# Mutating an antibody Fv against a DJ-1/PfpI family protein

The target, a DJ-1/PfpI family protein from Campylobacterales: MARVCVPLAKGFEEIEAVSLIDVMRRGGIDVVVAGVNEELVTGANGITLKADTDIKYVIADDLDMIVLPGGWDGTYALAENPTVQQLLKEMQAKEKIVGAICAAP

The starting Fv: VH: QVQLQQSGAEVMKPGASVKISCKGTGYTFTKHTLEWVKQRPGHGLERIGEIDPFDGSTNYNEKFRGKATFTADKSSKTAYMQLSSLTSEDSAVYYCAREAEGGGGFEYWGQGTSVTVSS VL: DVLMTQTPLSLPVSLGDQASISCRSSQSLDNGNLKNFLEWYLQKPGQSPKLLIYKVSNRASGVPDRFSGSGSGTDFTLKISRVEAEDLGVYYCFQVYNFTKTFGGGTKLEIK

Predicted starting complex, target first:
Amino acid sequence: MARVCVPLAKGFEEIEAVSLIDVMRRGGIDVVVAGVNEELVTGANGITLKADTDIKYVIADDLDMIVLPGGWDGTYALAENPTVQQLLKEMQAKEKIVGAICAAP
Amino acid sequence: QVQLQQSGAEVMKPGASVKISCKGTGYTFTKHTLEWVKQRPGHGLERIGEIDPFDGSTNYNEKFRGKATFTADKSSKTAYMQLSSLTSEDSAVYYCAREAEGGGGFEYWGQGTSVTVSS
Amino acid sequence: DVLMTQTPLSLPVSLGDQASISCRSSQSLDNGNLKNFLEWYLQKPGQSPKLLIYKVSNRASGVPDRFSGSGSGTDFTLKISRVEAEDLGVYYCFQVYNFTKTFGGGTKLEIK
């Protein structure tokens, strides 16, 4: 079964994040929702999601894919975070799938 | 070489606040969270929580919410913990710690800061 | 919160003995598809804690191979195959399960 990480930072786009997580889980995909040092992550429109784990404990070897949800502030925060950057580099080096939902960058 | 240097011992009165520091050198300060740990004399280790210096996000042990407040200063590469409304229960040695590269446990520890609250 | 219970509280040994320290969590540290992270630390008198074992069974850099960790679910063990004087002190387990992070109560390894 495929395992996908969906990282969340403050300011993430709730519709995109929830739709991504829900659709993938309905498809039988094992989705891990990871926060950045926060278990309760509040999106751009004030909706708070509970993360399954902290991103720093997510290991590229355990994943098939990492998908960044949209949201201007949330996506930018993830892209600049050193821990997230390192995980993305490891995913790329291991030739695993890195995706992003259509949002600002 | 990674080093965590903590501020010196503090003697405080009940009801006061104290702020102790942990300066991280030998690595990129914003790439790693810093953990804070309490140890009362004759007691075991107790996690207080952690701060990510990159964006200031925090994760507190619920027992310490309202007691401990974390901040970090990127320019001075220093993390701070403030303890408020001190009581004798706050008398302890406080450690900061940083994880190993790749998330393999807390390999780096400060030397500890003793806080004594006396009436 | 996840509570970590260490046994025994005190473990008197003779040098050269094998020692075994147990750590039990109040709930399983497995979370389906993620590996649990359980660590062991040694604190010698007057010193900061030192990492011995991470991710249940991996020895940290510089840790002798007489230290080994094992376990899963709720039950974890640290073994020392031949106790040396430098091994004396207080041992703590530490769980990292998502955002919940907890030390055990400690086990003092001391000379009989």

The site centred on target loops containing N37–E39 and A51–I59, flanked by strand residue R3 and helical residues E80 and P82. It mixed charged groups with surfaces suited to hydrophobic packing, such as Y57.

All structures and binding changes here were computed, not measured. Numbering is sequential along each chain rather than by an antibody scheme. Binder residues are labelled heavy or light, and all others belong to the target. Each round was compared with the baseline, the best design up to that point.

## Round 1: light F37I/F99L

The predicted verdict on light F37I/F99L was greatly reduced binding. Light F37 (CDR-L1) had rested against Y57 and I59, while light F99 (CDR-L3) had covered N37–E39, A51, T53 and D54. Smaller aliphatic side chains may have underfilled these surfaces, but the variant could not be placed reliably. The baseline stayed.

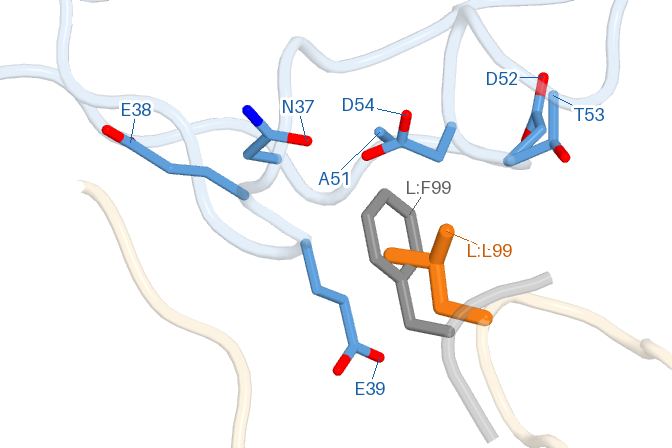
Light F99L near target N37–E39 and A51–D54, with the old side chain gray, the new one orange and target residues blue. In every panel, a dashed line is a polar contact in that particular model; only those that persist from model to model count as bonds in the text.

## Round 2: light G32Y/V96K

Predicted engagement by the light G32Y/V96K variant intensified. In CDR-L1, light G32 had only grazed R3, whereas tyrosine made a backbone hydrogen bond to it and lay against D30 and D52. Light K96 (CDR-L3) kept valine's contact with Y57. The added surface plausibly helped, though neither mutation was isolated. This became the baseline.

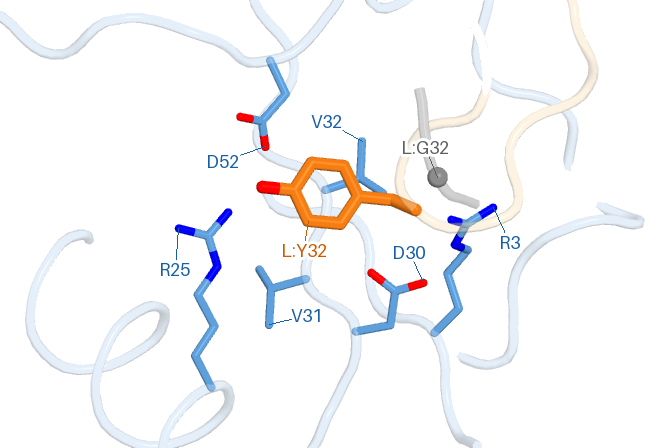
Light G32Y near target R3, D30 and D52.

## Round 3: heavy D52E/light Y32H/light N98D

In this binder, heavy D52E/light Y32H/light N98D did not appreciably alter predicted binding. Histidine kept the R3 bond and added hydrogen bonds to D30 and D52, and the longer heavy E52 (CDR-H2) leaned further onto N37. However, light D98 lost asparagine's faint touch on D52, and heavy T33 lost its bond to K56. Gains and losses may have cancelled, and the baseline stayed.

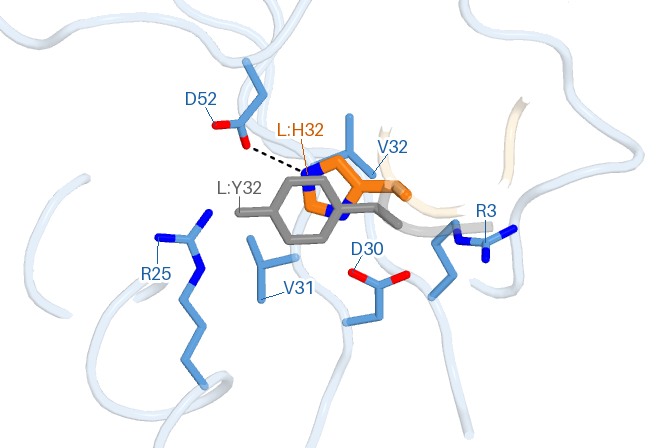
Light Y32H near target R3, D30, V32 and D52.

## Round 4: heavy N59S/light F99R

The predicted outcome of heavy N59S/light F99R was a large loss. Heavy N59 (CDR-H2) had merely brushed N37, making the broadly engaged light F99 the likelier cause. Arginine might seem suited to E38, E39 and D54, but no dependable pose emerged. Both mutations were dropped.

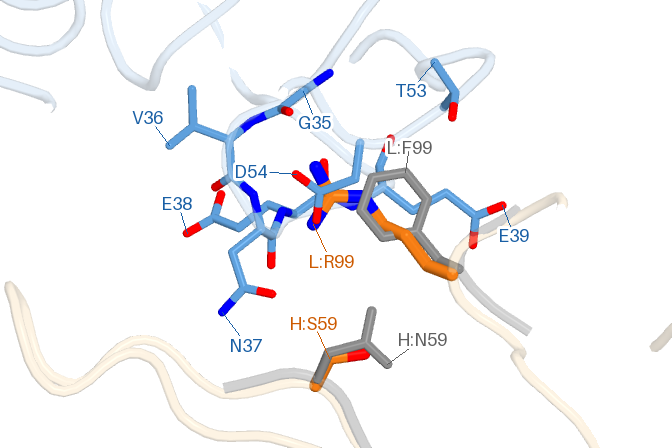
Light F99R/heavy N59S laid onto the earlier design's pose, near target N37–E39, T53 and D54.

## Round 5: heavy E50D/N59D

The verdict on heavy E50D/N59D was reduced predicted binding. At heavy 50 (CDR-H2), aspartate kept the K56 salt bridge, escaped glutamate's close approach to D54 and hydrogen-bonded to N37. Heavy D59 still only brushed N37. These contacts did not explain the loss, though extra negative charge may suit this acidic patch poorly. The baseline stayed.

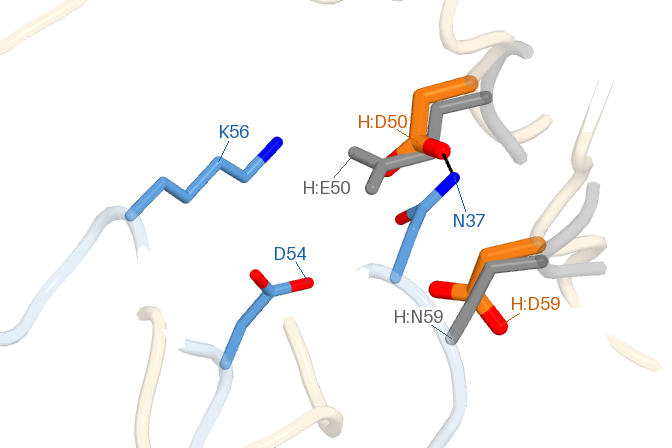
Heavy E50D/N59D near target N37, D54 and K56.

## Round 6: light N33Q/F37W/K96Y

Predicted engagement by the light N33Q/F37W/K96Y variant waned sharply. Light N33 had contacted R3, while light F37 and K96 both met Y57. Bulkier rings may have crowded Y57, but without a trustworthy pose this remained conjecture. None was kept.

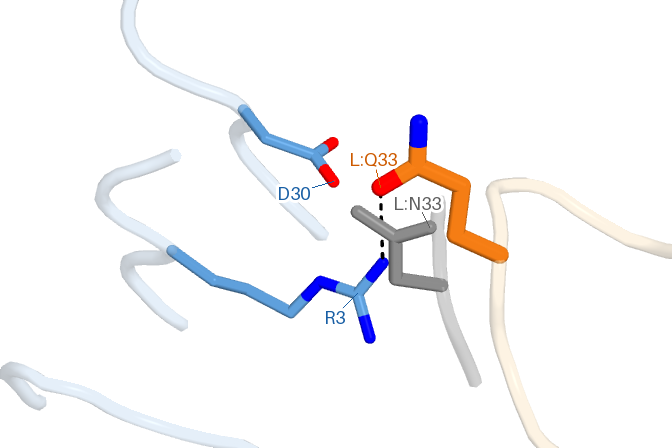
Light N33Q near target R3 and D30.

## Round 7: heavy I51V/light F37L

Heavy I51V/light F37L left predicted binding about the same. Heavy 51 stayed at the fringe of N37, and leucine preserved phenylalanine's packing against Y57. A ring therefore seemed dispensable at light 37, shifting suspicion for round 1 toward light F99L. The baseline stayed.

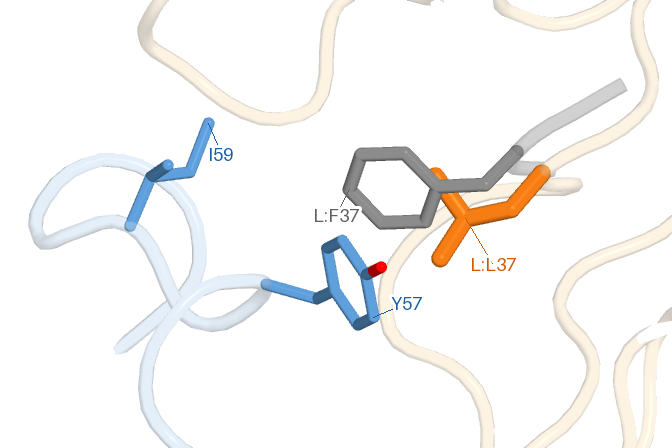
Light F37L near target Y57 and I59.

## Round 8: heavy K31N/heavy E101I/light K35T

The predicted outcome of heavy K31N/heavy E101I/light K35T was an improvement. None of the old residues had held a lasting contact in the baseline. Light T35 (CDR-L1) now hydrogen-bonded to D62 through backbone and side chain, as a short hydroxyl residue can. Heavy N31 (CDR-H1) grazed P82, and heavy I101 (CDR-H3) grazed Q86. Nearby, light N98 gained a bond to T53, although heavy T33 lost its bond to K56. Credit could not be divided, and all three entered the baseline.

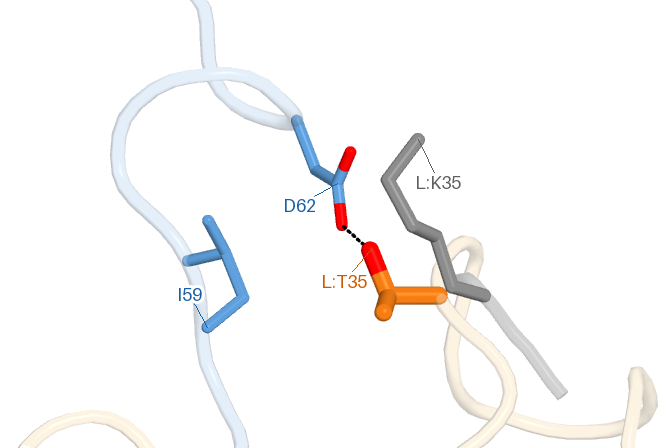
Light K35T near target I59 and D62.

## Round 9: light Y32F/F99M

The verdict on light Y32F/F99M was much weaker predicted binding. Light F32 reproduced tyrosine's contacts with R3 and D52. Light M99 kept E38, E39 and D54 and reached N37, but gave up A51 and T53. A flexible chain probably replaced the broad, flat ring poorly. The baseline stayed.

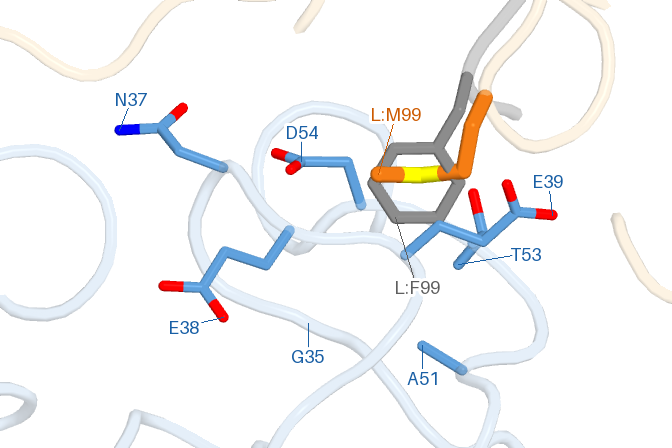
Light F99M near target N37–E39, A51, T53 and D54.

## Round 10: heavy F54I/light F37L

Predicted engagement by the heavy F54I/light F37L variant waned. Heavy F54 (CDR-H2) had spanned E80, N81 and P82, but isoleucine reached only P82. Light L37 kept Y57 and lost I59, and light N98 lost its T53 bond. Since leucine had been tolerated on an earlier baseline, the missing heavy-chain ring was the stronger suspect. Neither was kept.

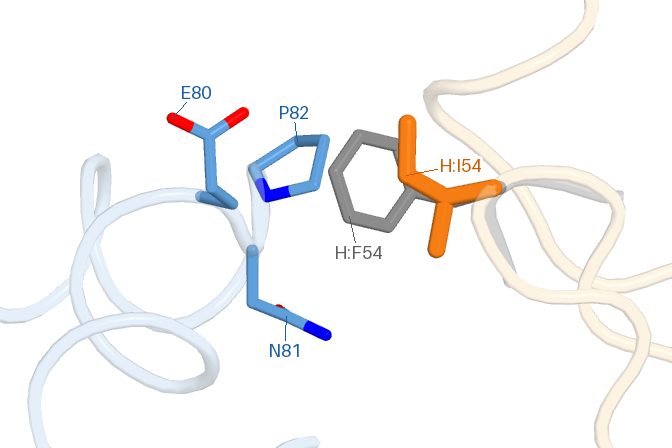
Heavy F54I near target E80, N81 and P82.

## Round 11: heavy D52E/light T35R

In this binder, heavy D52E/light T35R reduced predicted binding. Heavy D52 had hydrogen-bonded to N37, which glutamate scarcely reached. Light R35 traded threonine's hydrogen bonds with D62 for a salt bridge and contact with I59. Short polar side chains apparently fitted this baseline better, and it stayed.

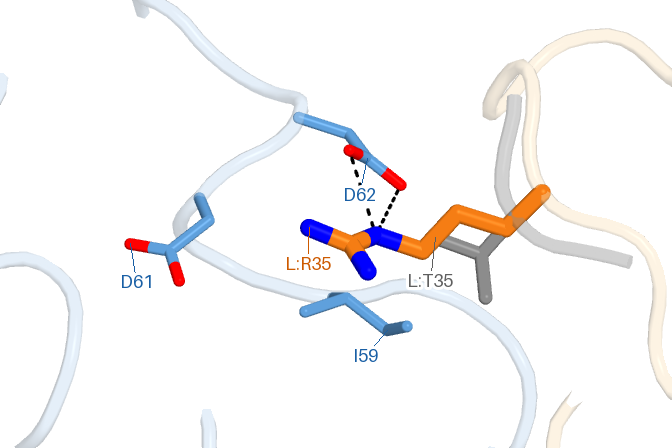
Light T35R near target I59 and D62.

## Round 12: heavy S57I/light N33K

The predicted outcome of heavy S57I/light N33K was an improvement. Heavy 57 (CDR-H2) exchanged serine's hydrogen bond to N37 for packing against N37 and E38, while heavy D55 and N59 gained bonds to N37. Light 33 gave up its bond to T53 and settled against R3, with a backbone hydrogen bond. Better enclosure of N37 may have contributed, and the pair entered the baseline together.

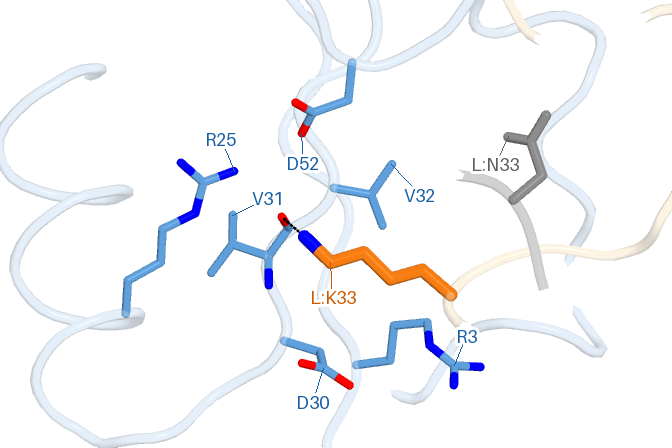
Light N33K near target R3, D30 and D52, with the old binder laid onto the new pose.

## Round 13: heavy G102T/G105S

The verdict on heavy G102T/G105S was essentially unchanged predicted binding. In CDR-H3, threonine added glancing contacts with Q86 and E90 to glycine's with K56 and I59, while heavy 105 stayed unengaged. Heavy E99 swapped its hold on Y57 for a K56 salt bridge, perhaps an even exchange. The baseline stayed.

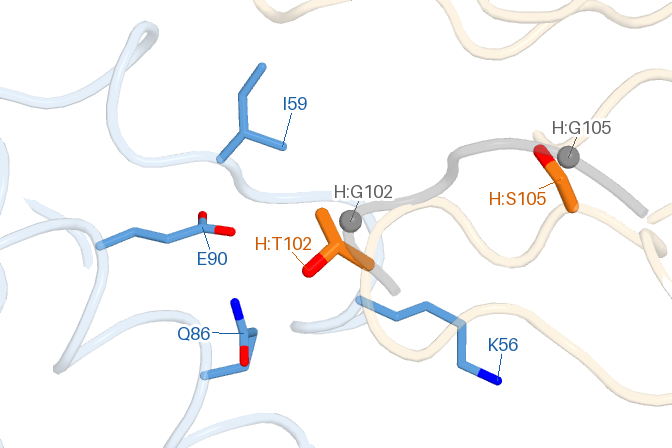
Heavy G102T/G105S near target K56, I59, Q86 and E90.

## Round 14: heavy G103S/light F37R

Predicted engagement by the heavy G103S/light F37R variant weakened. Heavy G103 had skimmed K56 and Y57, and light F37 had rested on Y57. Both replacements hydrogen-bonded to the Y57 backbone, and arginine kept the packing. Yet light N98 lost its bonds to D52 and T53, which may have outweighed those gains. Neither was kept.

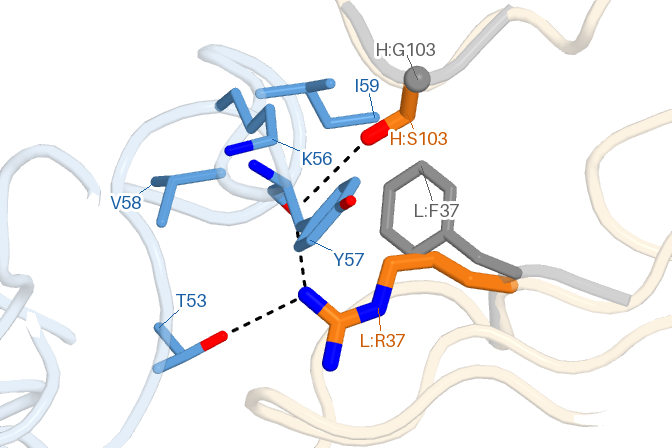
Light F37R/heavy G103S near target T53, K56 and Y57.

## Round 15: heavy T33Y/F54W

Heavy T33Y/F54W lowered predicted binding. Heavy T33 (CDR-H1) had only brushed K56, whereas tyrosine pressed against K56 and N37 and hydrogen-bonded to the latter. Tryptophan covered E80–P82 as phenylalanine had. The contacts offered no explanation for the loss, and the baseline stayed.

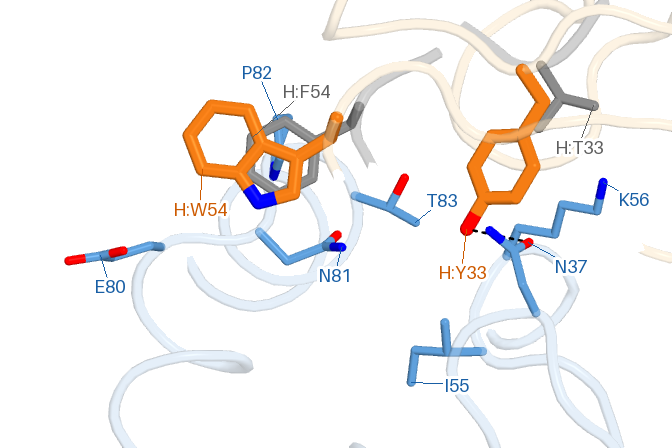
Heavy F54W/T33Y near target N37, K56 and E80–P82.

## Round 16: heavy T33W/light K96M

The predicted outcome of heavy T33W/light K96M was a large loss. Methionine retained lysine's contact with Y57. Tryptophan lay against N37 and K56, while heavy D52 lost its packing against N37 and heavy D55 its bond there. As possibly in round 15, bulk at heavy 33 may have disturbed neighbouring residues. Both were dropped.

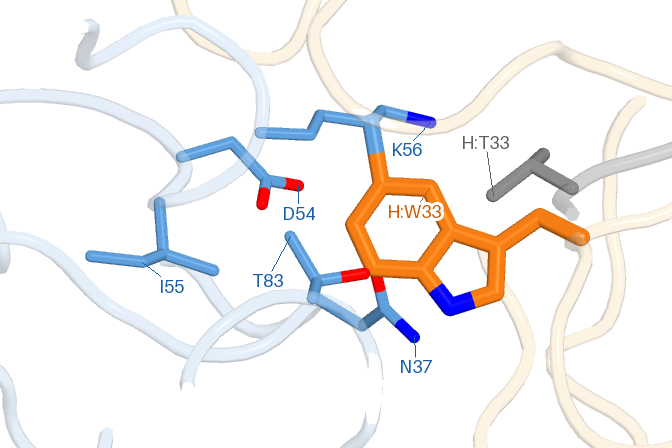
Heavy T33W near target N37, D54 and K56.

## Round 17: light Y32M/L34A

The verdict on light Y32M/L34A was little change in predicted binding. Methionine lost tyrosine's backbone bond to R3, and alanine kept leucine's contact with D62 but not with V32 or T53. Light F37 regained I59, perhaps compensating. The baseline stayed.

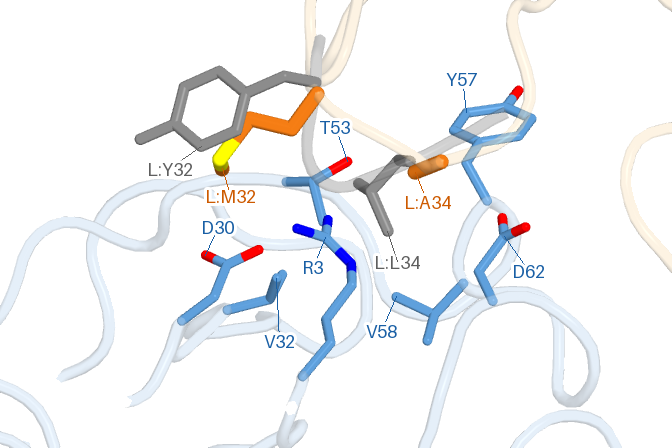
Light L34A/Y32M near target R3, V32, T53 and D62.

## The resulting design

The best design came from round 12 and carried heavy K31N/S57I/E101I with light G32Y/N33K/K35T/V96K. Its interface was modelled with confidence, and its predicted binding was far better than at the start.

Its sequence: VH: QVQLQQSGAEVMKPGASVKISCKGTGYTFTNHTLEWVKQRPGHGLERIGEIDPFDGITNYNEKFRGKATFTADKSSKTAYMQLSSLTSEDSAVYYCAREAIGGGGFEYWGQGTSVTVSS VL: DVLMTQTPLSLPVSLGDQASISCRSSQSLDNYKLTNFLEWYLQKPGQSPKLLIYKVSNRASGVPDRFSGSGSGTDFTLKISRVEAEDLGVYYCFQKYNFTKTFGGGTKLEIK

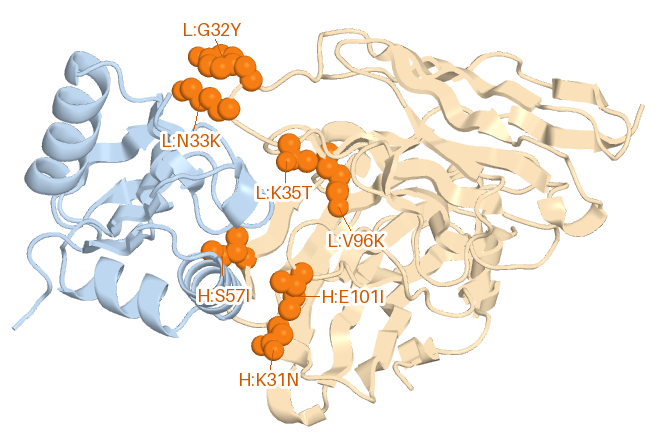
The final complex, with the target pale blue, the binder pale orange and side chains differing from the start as orange spheres.

## What this target wants

The predictions favoured phenylalanine at light 99, across E38, E39, A51, T53 and D54, and at heavy 54, across E80–P82. Every variant replacing either lost ground, although each carried another mutation.

Around N37, they favoured short polar residues at heavy 52, 55 and 59 beside a hydrophobic heavy I57, with heavy E50 pairing with K56. On the light chain, they favoured T35 bonding to D62, N98 to D52 and T53, and K33 lying against R3. Y57 suited phenylalanine, or possibly leucine, at light 37, alongside light K96, light K101 and heavy E99. Light 32 and 34 appeared more forgiving.

The predictions argued against large aromatics at heavy 33, arginine at light 35, 37 or 99, and added negative charge at heavy 59. They also cautioned against gaining a hydrogen bond or salt bridge at the expense of established contacts nearby.